Scientist: How does a small helical protein grip a surface of greasy side chains and exposed backbone, where any polar group it covers must give up water? That is the problem posed by this site on a ganglioside GM2 activator-like protein from Orectolobiformes.

The target sequence is MNSKIKADLTSTACYSSESEDTEKQSNGFSWTDCSYAHDPVKFKHISVQPDPIELPGSLSFEGSTYLSRPISSMTAEITLYKKALLWWKIPCLNSFPCSFDLCELVGHDSSCTFSSGYLHSSKRSYYFSRPPISSYLLKGYYSATITLKSQGKQVGCAYVYFNIDG

The starting minibinder, of 70 residues, is NADEIYREVSRAVAFKVEMGFSEILDDYQEKLEDYLDAQGPETPELRRLRRALRRLFRRARRAIRRARRQ

Computed backbone of the complex, before any changes:
Amino acid sequence: MNSKIKADLTSTACYSSESEDTEKQSNGFSWTDCSYAHDPVKFKHISVQPDPIELPGSLSFEGSTYLSRPISSMTAEITLYKKALLWWKIPCLNSFPCSFDLCELVGHDSSCTFSSGYLHSSKRSYYFSRPPISSYLLKGYYSATITLKSQGKQVGCAYVYFNIDG
Amino acid sequence: NADEIYREVSRAVAFKVEMGFSEILDDYQEKLEDYLDAQGPETPELRRLRRALRRLFRRARRAIRRARRQ
């Protein structure tokens, strides 16, 4: 199990290209790093496809990070917002996961260790159903705060901005 | 511009009603009132918009309450 995870992380954890800043509040997907200076994880690239997002459907995730030290097991905690004049928070529901195990996302079902240095996650796809709401209301501009945690402490942060087309 | 604001807010409120987000509805109304207060001195158009929005939120809260009683 651990050797499989190491091999997957090693094979996908190549030196990544540096991420580029995207237009603020522009059309299409964009992201920014919000990690504190002393957070061990810094985001370098985040990609979510398709753009705009279509639900129900598969979303493809790809990203790269720099880790200043090894980190055992991480979760990504998501706070989701929708834009309607102002950003308003979409609360977590049992049918809407707001937490993801990053070991699981890179192909492992249990704990794993993320090595220090540059890590690149190959593209992974996951299916999402449409929430029980009309396409007209679902369509729009969204943002998410992605907080990476290890052992209950924040280790990294990213903001992402995206559109859902319904 | 008042018409655009009303349409945008109305859509967000409908989202909250369909999903039953009563606490989020109250928080959104509070922040929206603060946003409108920051737009400058009260005009007749702004006053009309506030009344319309307050009616919208009252209807939304009633709709959520009705759905919960069933």
């Amino acid at each position: 199990m651990n050797s499989k995870i190491k091999a997957d992380l090693t094979s996908t954890a190549c030196y990544s290209s540096e991420s580029e800043d995207t237009e603020k509040q522009s059309n299409g997907f964009s992201w920014t790093d919000c990690s504190y200076a002393h957070d061990p994880v810094k985001f370098k690239h985040i990609s979510v496809q398709p753009d705009p997002i279509e639900l129900p459907g598969s979303l493809s995730f790809e990203g790269s990070t720099y880790l200043s030290r090894p980190i055992s097991s991480m979760t990504a905690e998501i706070t989701l917002y929708k834009k309607a004049l102002l950003w308003w928070k979409i609360p977590c529901l049992n049918s809407f996961p707001c937490s993801f195990d990053l070991c699981e996302l890179v192909g492992h079902d249990s704990s794993c260790t993320f090595s220090s240095g540059y890590l690149h996650s190959s593209k992974r796809s996951y299916y999402f159903s449409r929430p029980p709401i009309s396409s007209y209301l679902l369509k729009g501009y969204y943002s998410a705060t992605i907080t990476l945690k290890s052992q209950g402490k924040q280790v990294g942060c990213a903001y992402v901005y995206f559109n859902i087309d319904g | 511009n008042a018409d655009e604001i009303y349409r945008e807010v109305s859509r967000a409120v409908a989202f909250k009603v369909e999903m039953g987000f009563s606490e989020i509805l109250d928080d959104y109304q509070e922040k929206l009132e603060d946003y409108l207060d920051a737009q400058g001195p009260e005009t007749p158009e702004l006053r009309r918009l506030r009344r319309a929005l307050r009616r919208l939120f009252r209807r939304a809260r009633r709709a959520i309450r009705r759905a919960r009683r069933q």

Colleague: The site includes a strand-and-loop stretch from target Lys82 to Leu93, and a loop and helix from target Pro132 to Leu138. Every structure and outcome here is a computed prediction, with no laboratory measurement behind it. Each round is compared with the working design, the best so far. Residues we discuss with numbers above 70 are the target's, and the others are the binder's.

Scientist: What happens with methionine in place of Phe15, glycine in place of Phe21 and methionine in place of Leu32?

Colleague: The modelled interface deteriorates. Met15, in helix 1, keeps the ring's partners, and Met32, in helix 2, settles against target Leu85. In the loop between those helices, though, glycine gives up target Trp88, Pro91 and Leu93. That lost nonpolar cover is a plausible cause, although the substitutions are not separated.

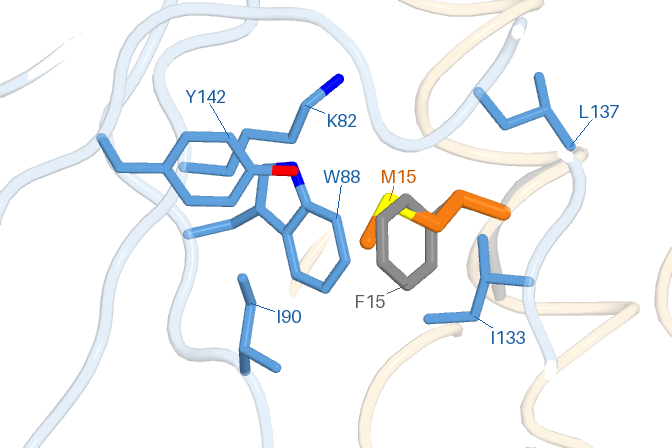
Methionine in place of Phe15 near target Lys82, Trp88, Ile133 and Leu137, with the old side chain overlaid in gray, the new one orange and the target blue. Each close-up shows one of several predicted models, with close polar atoms joined by dashes; the description keeps to bonds found in a majority of the models.

Scientist: And asparagine in place of Tyr28?

Colleague: It deteriorates sharply. From helix 2, tyrosine hydrogen-bonds to the backbone of target Ala84 and leans on Trp88. Asparagine still touches Trp88 but loses the bond, probably for lack of reach. Binder Phe15 and Phe21 also come away from Trp88.

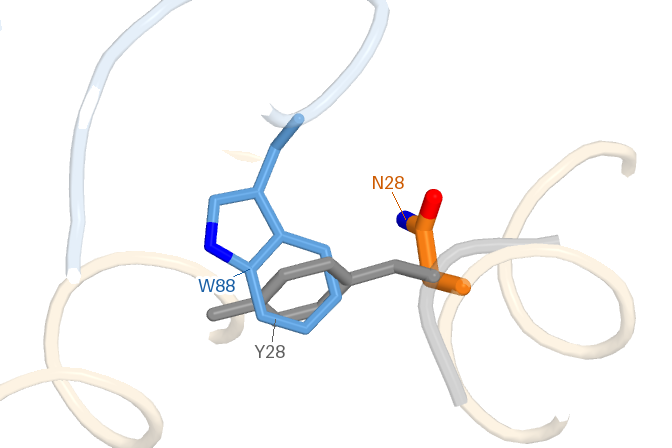
Asparagine in place of Tyr28, beside target Trp88.

Scientist: What about tryptophan in place of Lys31?

Colleague: The modelled interface deteriorates greatly. This helix 2 lysine only grazes target Leu86. The variant cannot be placed reliably on the target, so contacts do not explain the loss.

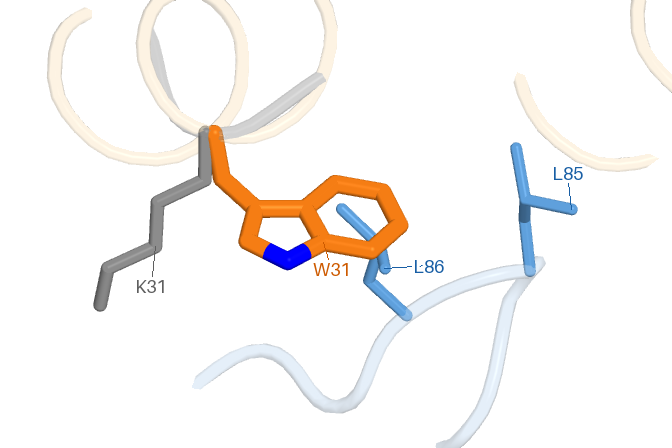
Tryptophan in place of Lys31, overlaid on the earlier pose near target Leu85 and Leu86.

Scientist: Suppose we put leucine in place of Arg11 and serine in place of Ala12?

Colleague: The modelled interface improves, and both helix 1 substitutions enter the working design. Leucine loses arginine's hydrogen bond to target Tyr136 but still rests against it. Serine trades alanine's nonpolar contact with target Trp88 for a hydrogen bond. Elsewhere, binder Glu18 gains a bond to target Ser134, while Tyr28 leaves Trp88. Either substitution could be responsible.

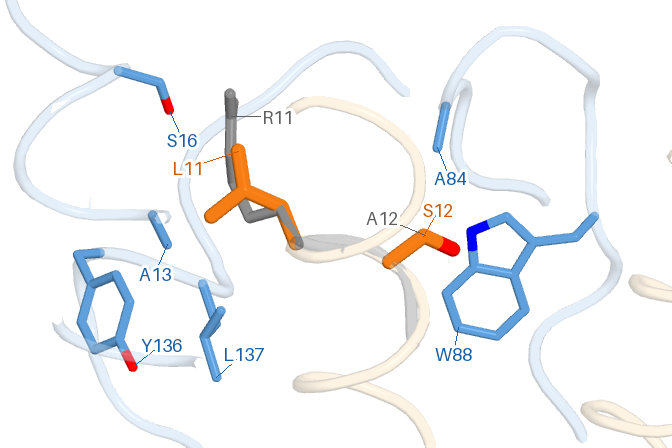
Leucine in place of Arg11 and serine in place of Ala12, with target Ala84, Trp88, Tyr136 and Leu137.

Scientist: How about glutamine in place of Glu8 and histidine in place of Phe21?

Colleague: With that pair it deteriorates. Glutamine, in helix 1, preserves the hydrogen bond to the backbone of target Leu85 but no longer nestles against Ala84 and Leu85. Histidine keeps only Pro91 of phenylalanine's partners, which suggests that a smaller, more polar ring suits this greasy patch poorly.

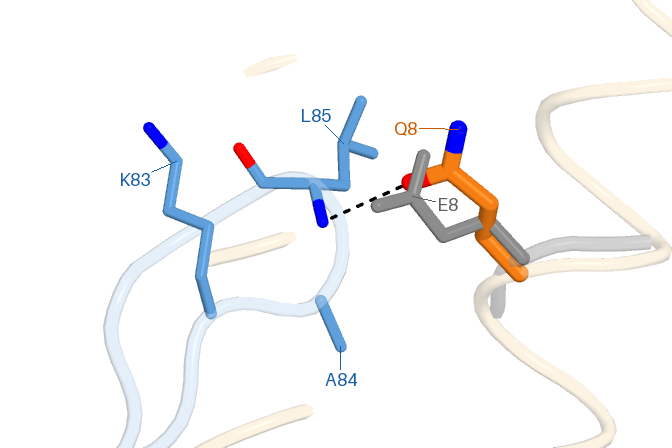
Glutamine in place of Glu8, beside target Lys83, Ala84 and Leu85.

Scientist: What does alanine in place of Ile24 do?

Colleague: It improves the modelled interface and is carried forward. Alanine, in helix 2, still meets target Trp88 and Pro91, and binder Tyr28 regains its contact with Trp88. The smaller side chain may let its neighbours settle around that tryptophan.

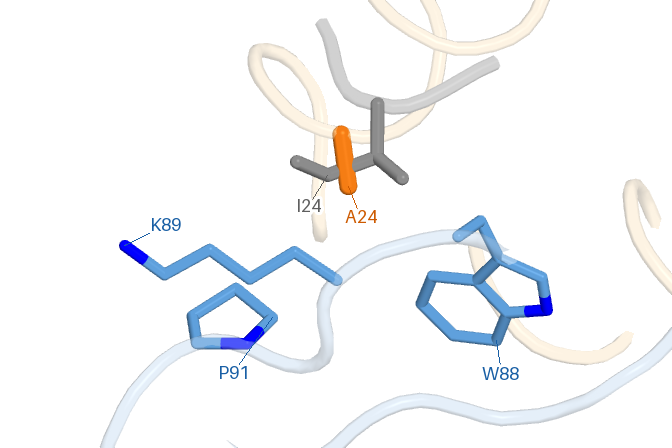
Alanine in place of Ile24, near target Trp88, Lys89 and Pro91.

Scientist: And leucine in place of Ile5 with glutamine in place of Phe15?

Colleague: There is a large deterioration, with no trustworthy bound structure. Ile5, early in helix 1, only brushes target Leu85, whereas Phe15 sits among target Lys82, Trp88, Ile133 and Leu137. A polar amide in that largely nonpolar cluster is the likelier culprit.

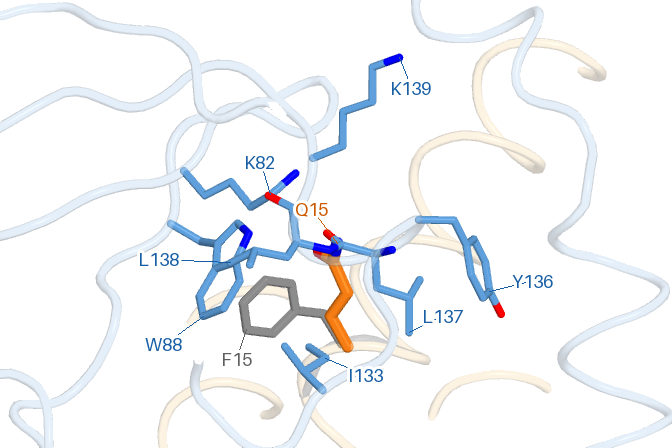
Glutamine in place of Phe15, overlaid on the earlier pose among target Lys82, Trp88, Ile133 and Leu137.

Scientist: What of tyrosine in place of Phe15, leucine in place of Phe21 and lysine in place of Tyr35?

Colleague: The modelled interface deteriorates severely, and the binder's position is uncertain. In the working design, both phenylalanines touch target Trp88, and Tyr35, in helix 2, covers target Leu85 and Leu86. An added hydroxyl, a lost ring or a new charge could each disturb such packing.

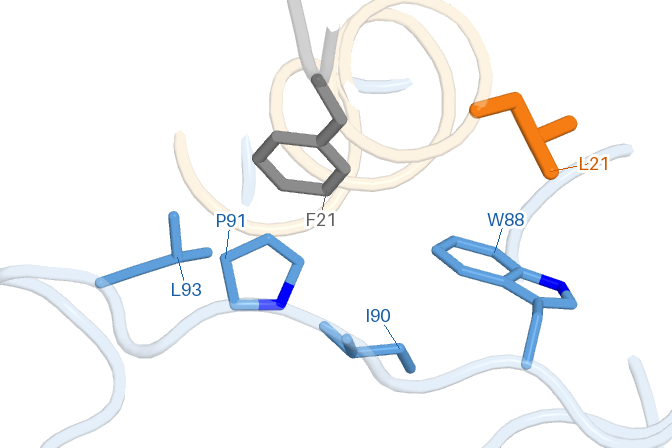
Leucine in place of Phe21, overlaid on the earlier pose near target Trp88, Ile90, Pro91 and Leu93.

Scientist: And alanine in place of Arg68?

Colleague: The modelled interface is essentially unchanged, so arginine stays. Neither side chain makes lasting contact with the target from this spot in helix 3.

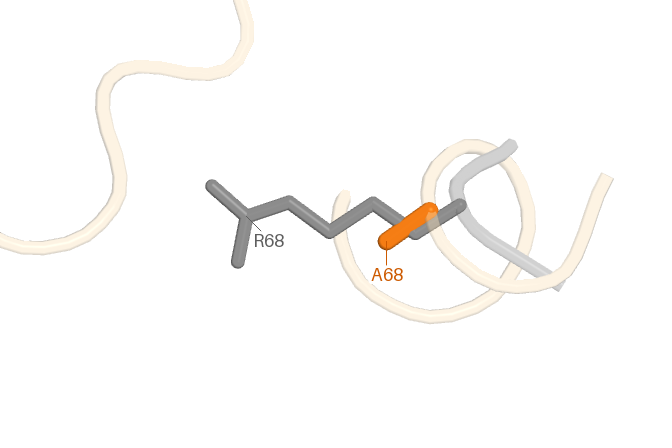
Alanine in place of Arg68, with no target residue near enough to draw.

Scientist: What comes of threonine in place of Phe21?

Colleague: A steep deterioration. Phenylalanine spans target Trp88, Pro91 and Leu93, but threonine scarcely reaches Pro91. The binder shifts, and its Glu18 and Met19 lose target Ile133, with Met19 moving onto Trp88 and Pro91. This round isolates position 21, and suggests that its ring helps hold the binder in register.

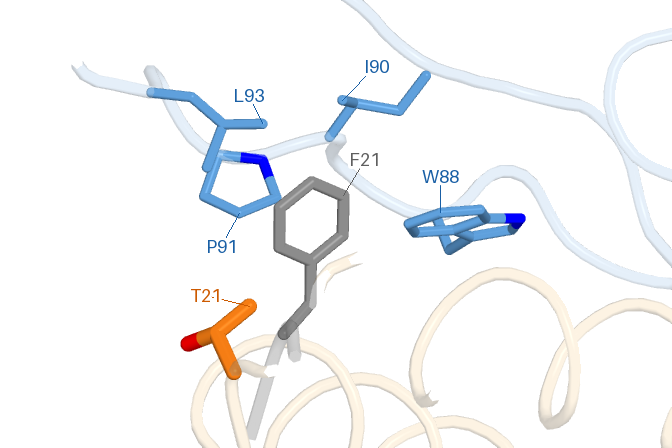
Threonine in place of Phe21, with target Trp88, Ile90, Pro91 and Leu93.

Scientist: Suppose leucine goes in place of both Phe15 and Tyr28?

Colleague: The modelled interface deteriorates heavily, leaving no dependable pose. Leucine cannot make tyrosine's hydrogen bond to target Ala84, and neither position now offers Trp88 an aromatic ring. Being hydrophobic is apparently not enough at one or both.

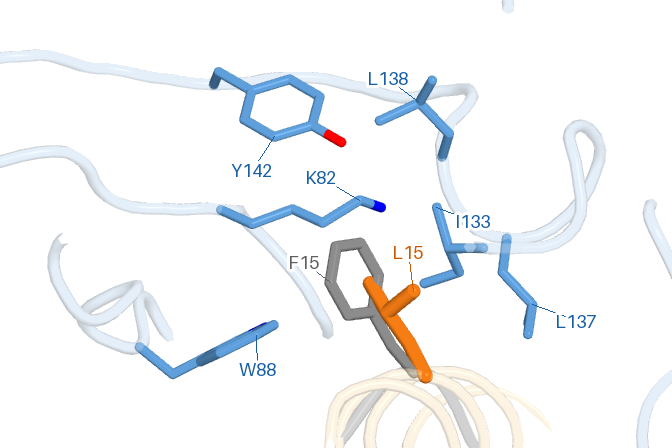
Leucine in place of Phe15, overlaid on the earlier pose among target Lys82, Trp88, Ile133 and Leu137.

Scientist: What about methionine in place of Lys16?

Colleague: The modelled interface holds about level, and the working design keeps lysine. Either long chain lies against target Trp88 from helix 1, so the charge seems dispensable. The pose shifts, with binder Ser12 gaining packing against Trp88 while Glu8 loses it against Leu85 and Ala24 against Pro91.

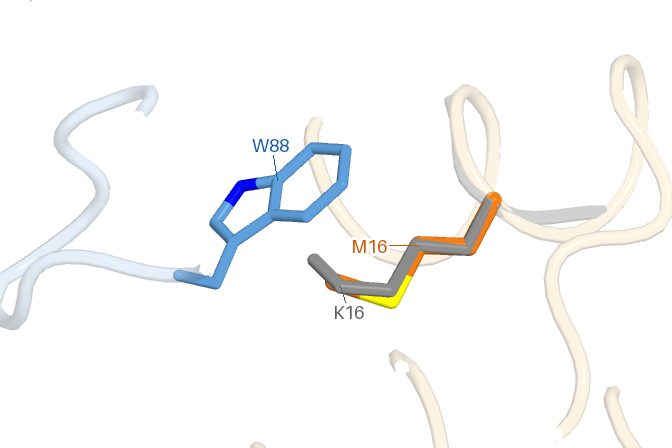
Methionine in place of Lys16, beside target Trp88.

Scientist: And alanine in place of Ser12, histidine in place of Lys16 and glycine in place of Ala60?

Colleague: Together they improve it, and all three are kept. Alanine gives up serine's hydrogen bond and only skims target Ala84 and Trp88. Histidine takes over lysine's contact with Trp88, while position 60, in helix 3, stays out of the interface. Binder Phe21 adds target Ile90 and Ile5 closes on Leu85, though Glu8 loses packing against Leu85 and Ala24 against Trp88. No single substitution can take the credit.

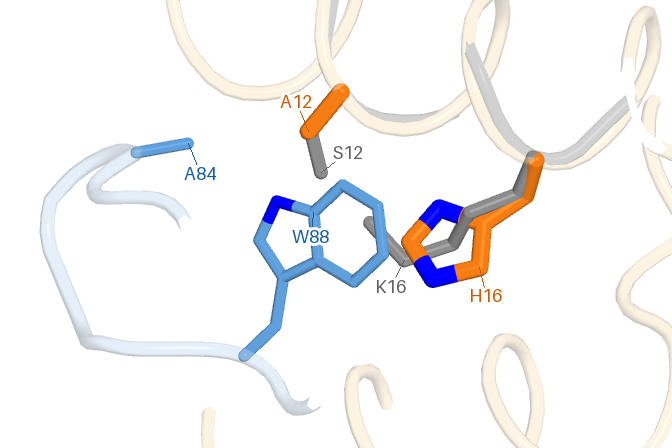
Alanine in place of Ser12 and histidine in place of Lys16, near target Ala84 and Trp88.

Scientist: How does it fare with tryptophan in place of Phe15 and glycine in place of Phe21?

Colleague: The modelled interface deteriorates sharply. Tryptophan keeps the old partners and also reaches target Ile90, Leu138 and Tyr142, but glycine abandons Trp88, Ile90, Pro91 and Leu93. The extra contacts apparently cannot make up for the stripped loop, and tryptophan's own effect remains unknown.

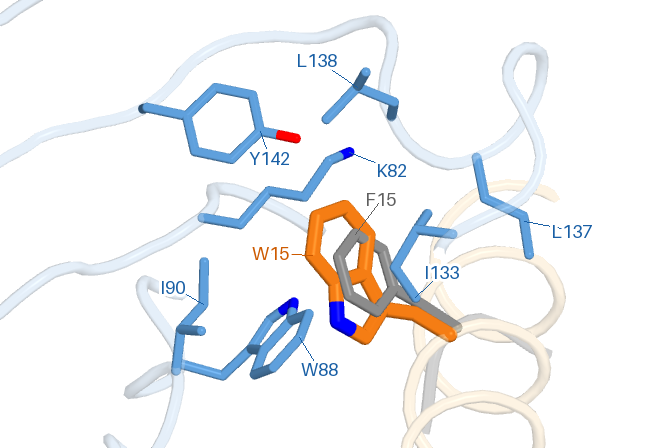
Tryptophan in place of Phe15, among target Lys82, Trp88, Ile90, Ile133, Leu137, Leu138 and Tyr142.

Scientist: What about glutamine in place of Glu8, leucine in place of Phe15 and methionine in place of Glu18?

Colleague: The deterioration is large. Glutamine keeps the backbone bond to target Leu85 but loses Ala84, and leucine falls short of Leu137. Methionine, in helix 1, retains target Ile133 but forfeits Leu137 and glutamate's hydrogen bonds to the side chain and backbone of Ser134. These losses may add up.

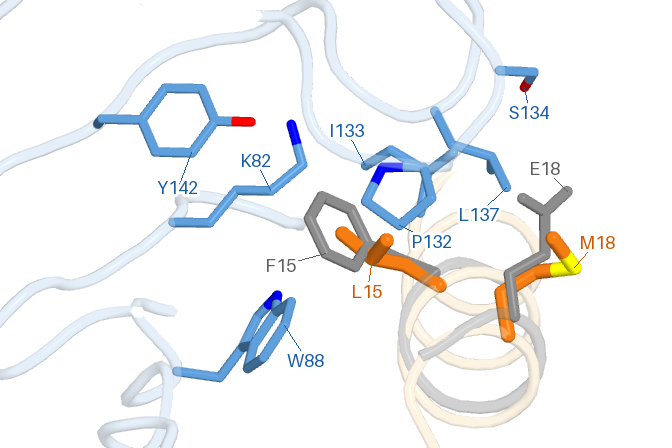
Leucine in place of Phe15 and methionine in place of Glu18, with target Trp88, Ile133, Ser134 and Leu137.

Scientist: And leucine in place of Ala12, serine in place of Glu18 and tyrosine in place of Met19?

Colleague: The modelled interface deteriorates greatly, and no reliable pose emerges. Leucine might crowd target Trp88, serine may be too short to reach Ser134, and a rigid tyrosine may not fit where flexible Met19 meets Leu93, Pro132 and Ile133. Those are inferences from the old contacts alone.

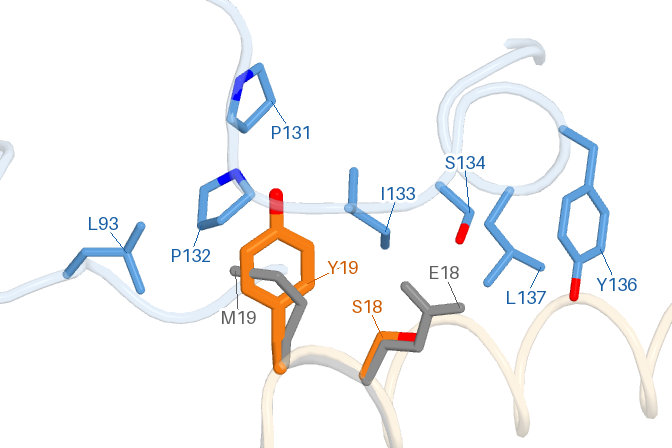
Tyrosine in place of Met19 and serine in place of Glu18, overlaid on the earlier pose near target Leu93, Pro132, Ile133 and Ser134.

Scientist: So which design is best overall?

Colleague: The one with leucine in place of Arg11, histidine in place of Lys16, alanine in place of Ile24 and glycine in place of Ala60, with position 12 back to alanine. Its modelled interface is confidently predicted and greatly improved over the start.

Its sequence is NADEIYREVSLAVAFHVEMGFSEALDDYQEKLEDYLDAQGPETPELRRLRRALRRLFRRGRRAIRRARRQ

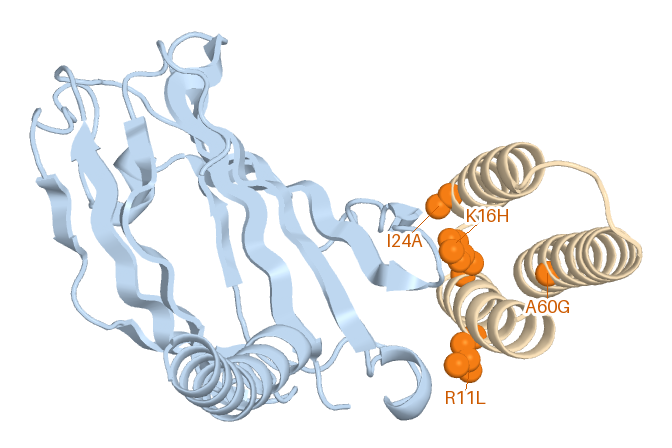
The final complex, with the target pale blue, the binder pale orange and side chains that differ from the start as orange spheres.

Scientist: What does this target want from a binder?

Colleague: The predictions favor aromatic side chains around target Trp88. The clearest cases are binder Phe21, which also covers Ile90, Pro91 and Leu93, and Tyr28, which reaches the backbone of Ala84. Phe15 bridges Trp88 to Ile133 and Leu137, and every variant replacing it fares worse, though always alongside other substitutions.

Around that core, the favored design has small residues at 12 and 24, histidine at 16, and hydrophobic cover from Leu11, Met19 and Tyr35. Its Glu8 and Glu18 hydrogen-bond to target Leu85 and Ser134, respectively. Of these surrounding choices, only Ala24 shows a benefit on its own. The predictions argue against small or polar replacements for the central rings, against tryptophan at 31, and against giving up an existing anchor for extra contacts elsewhere.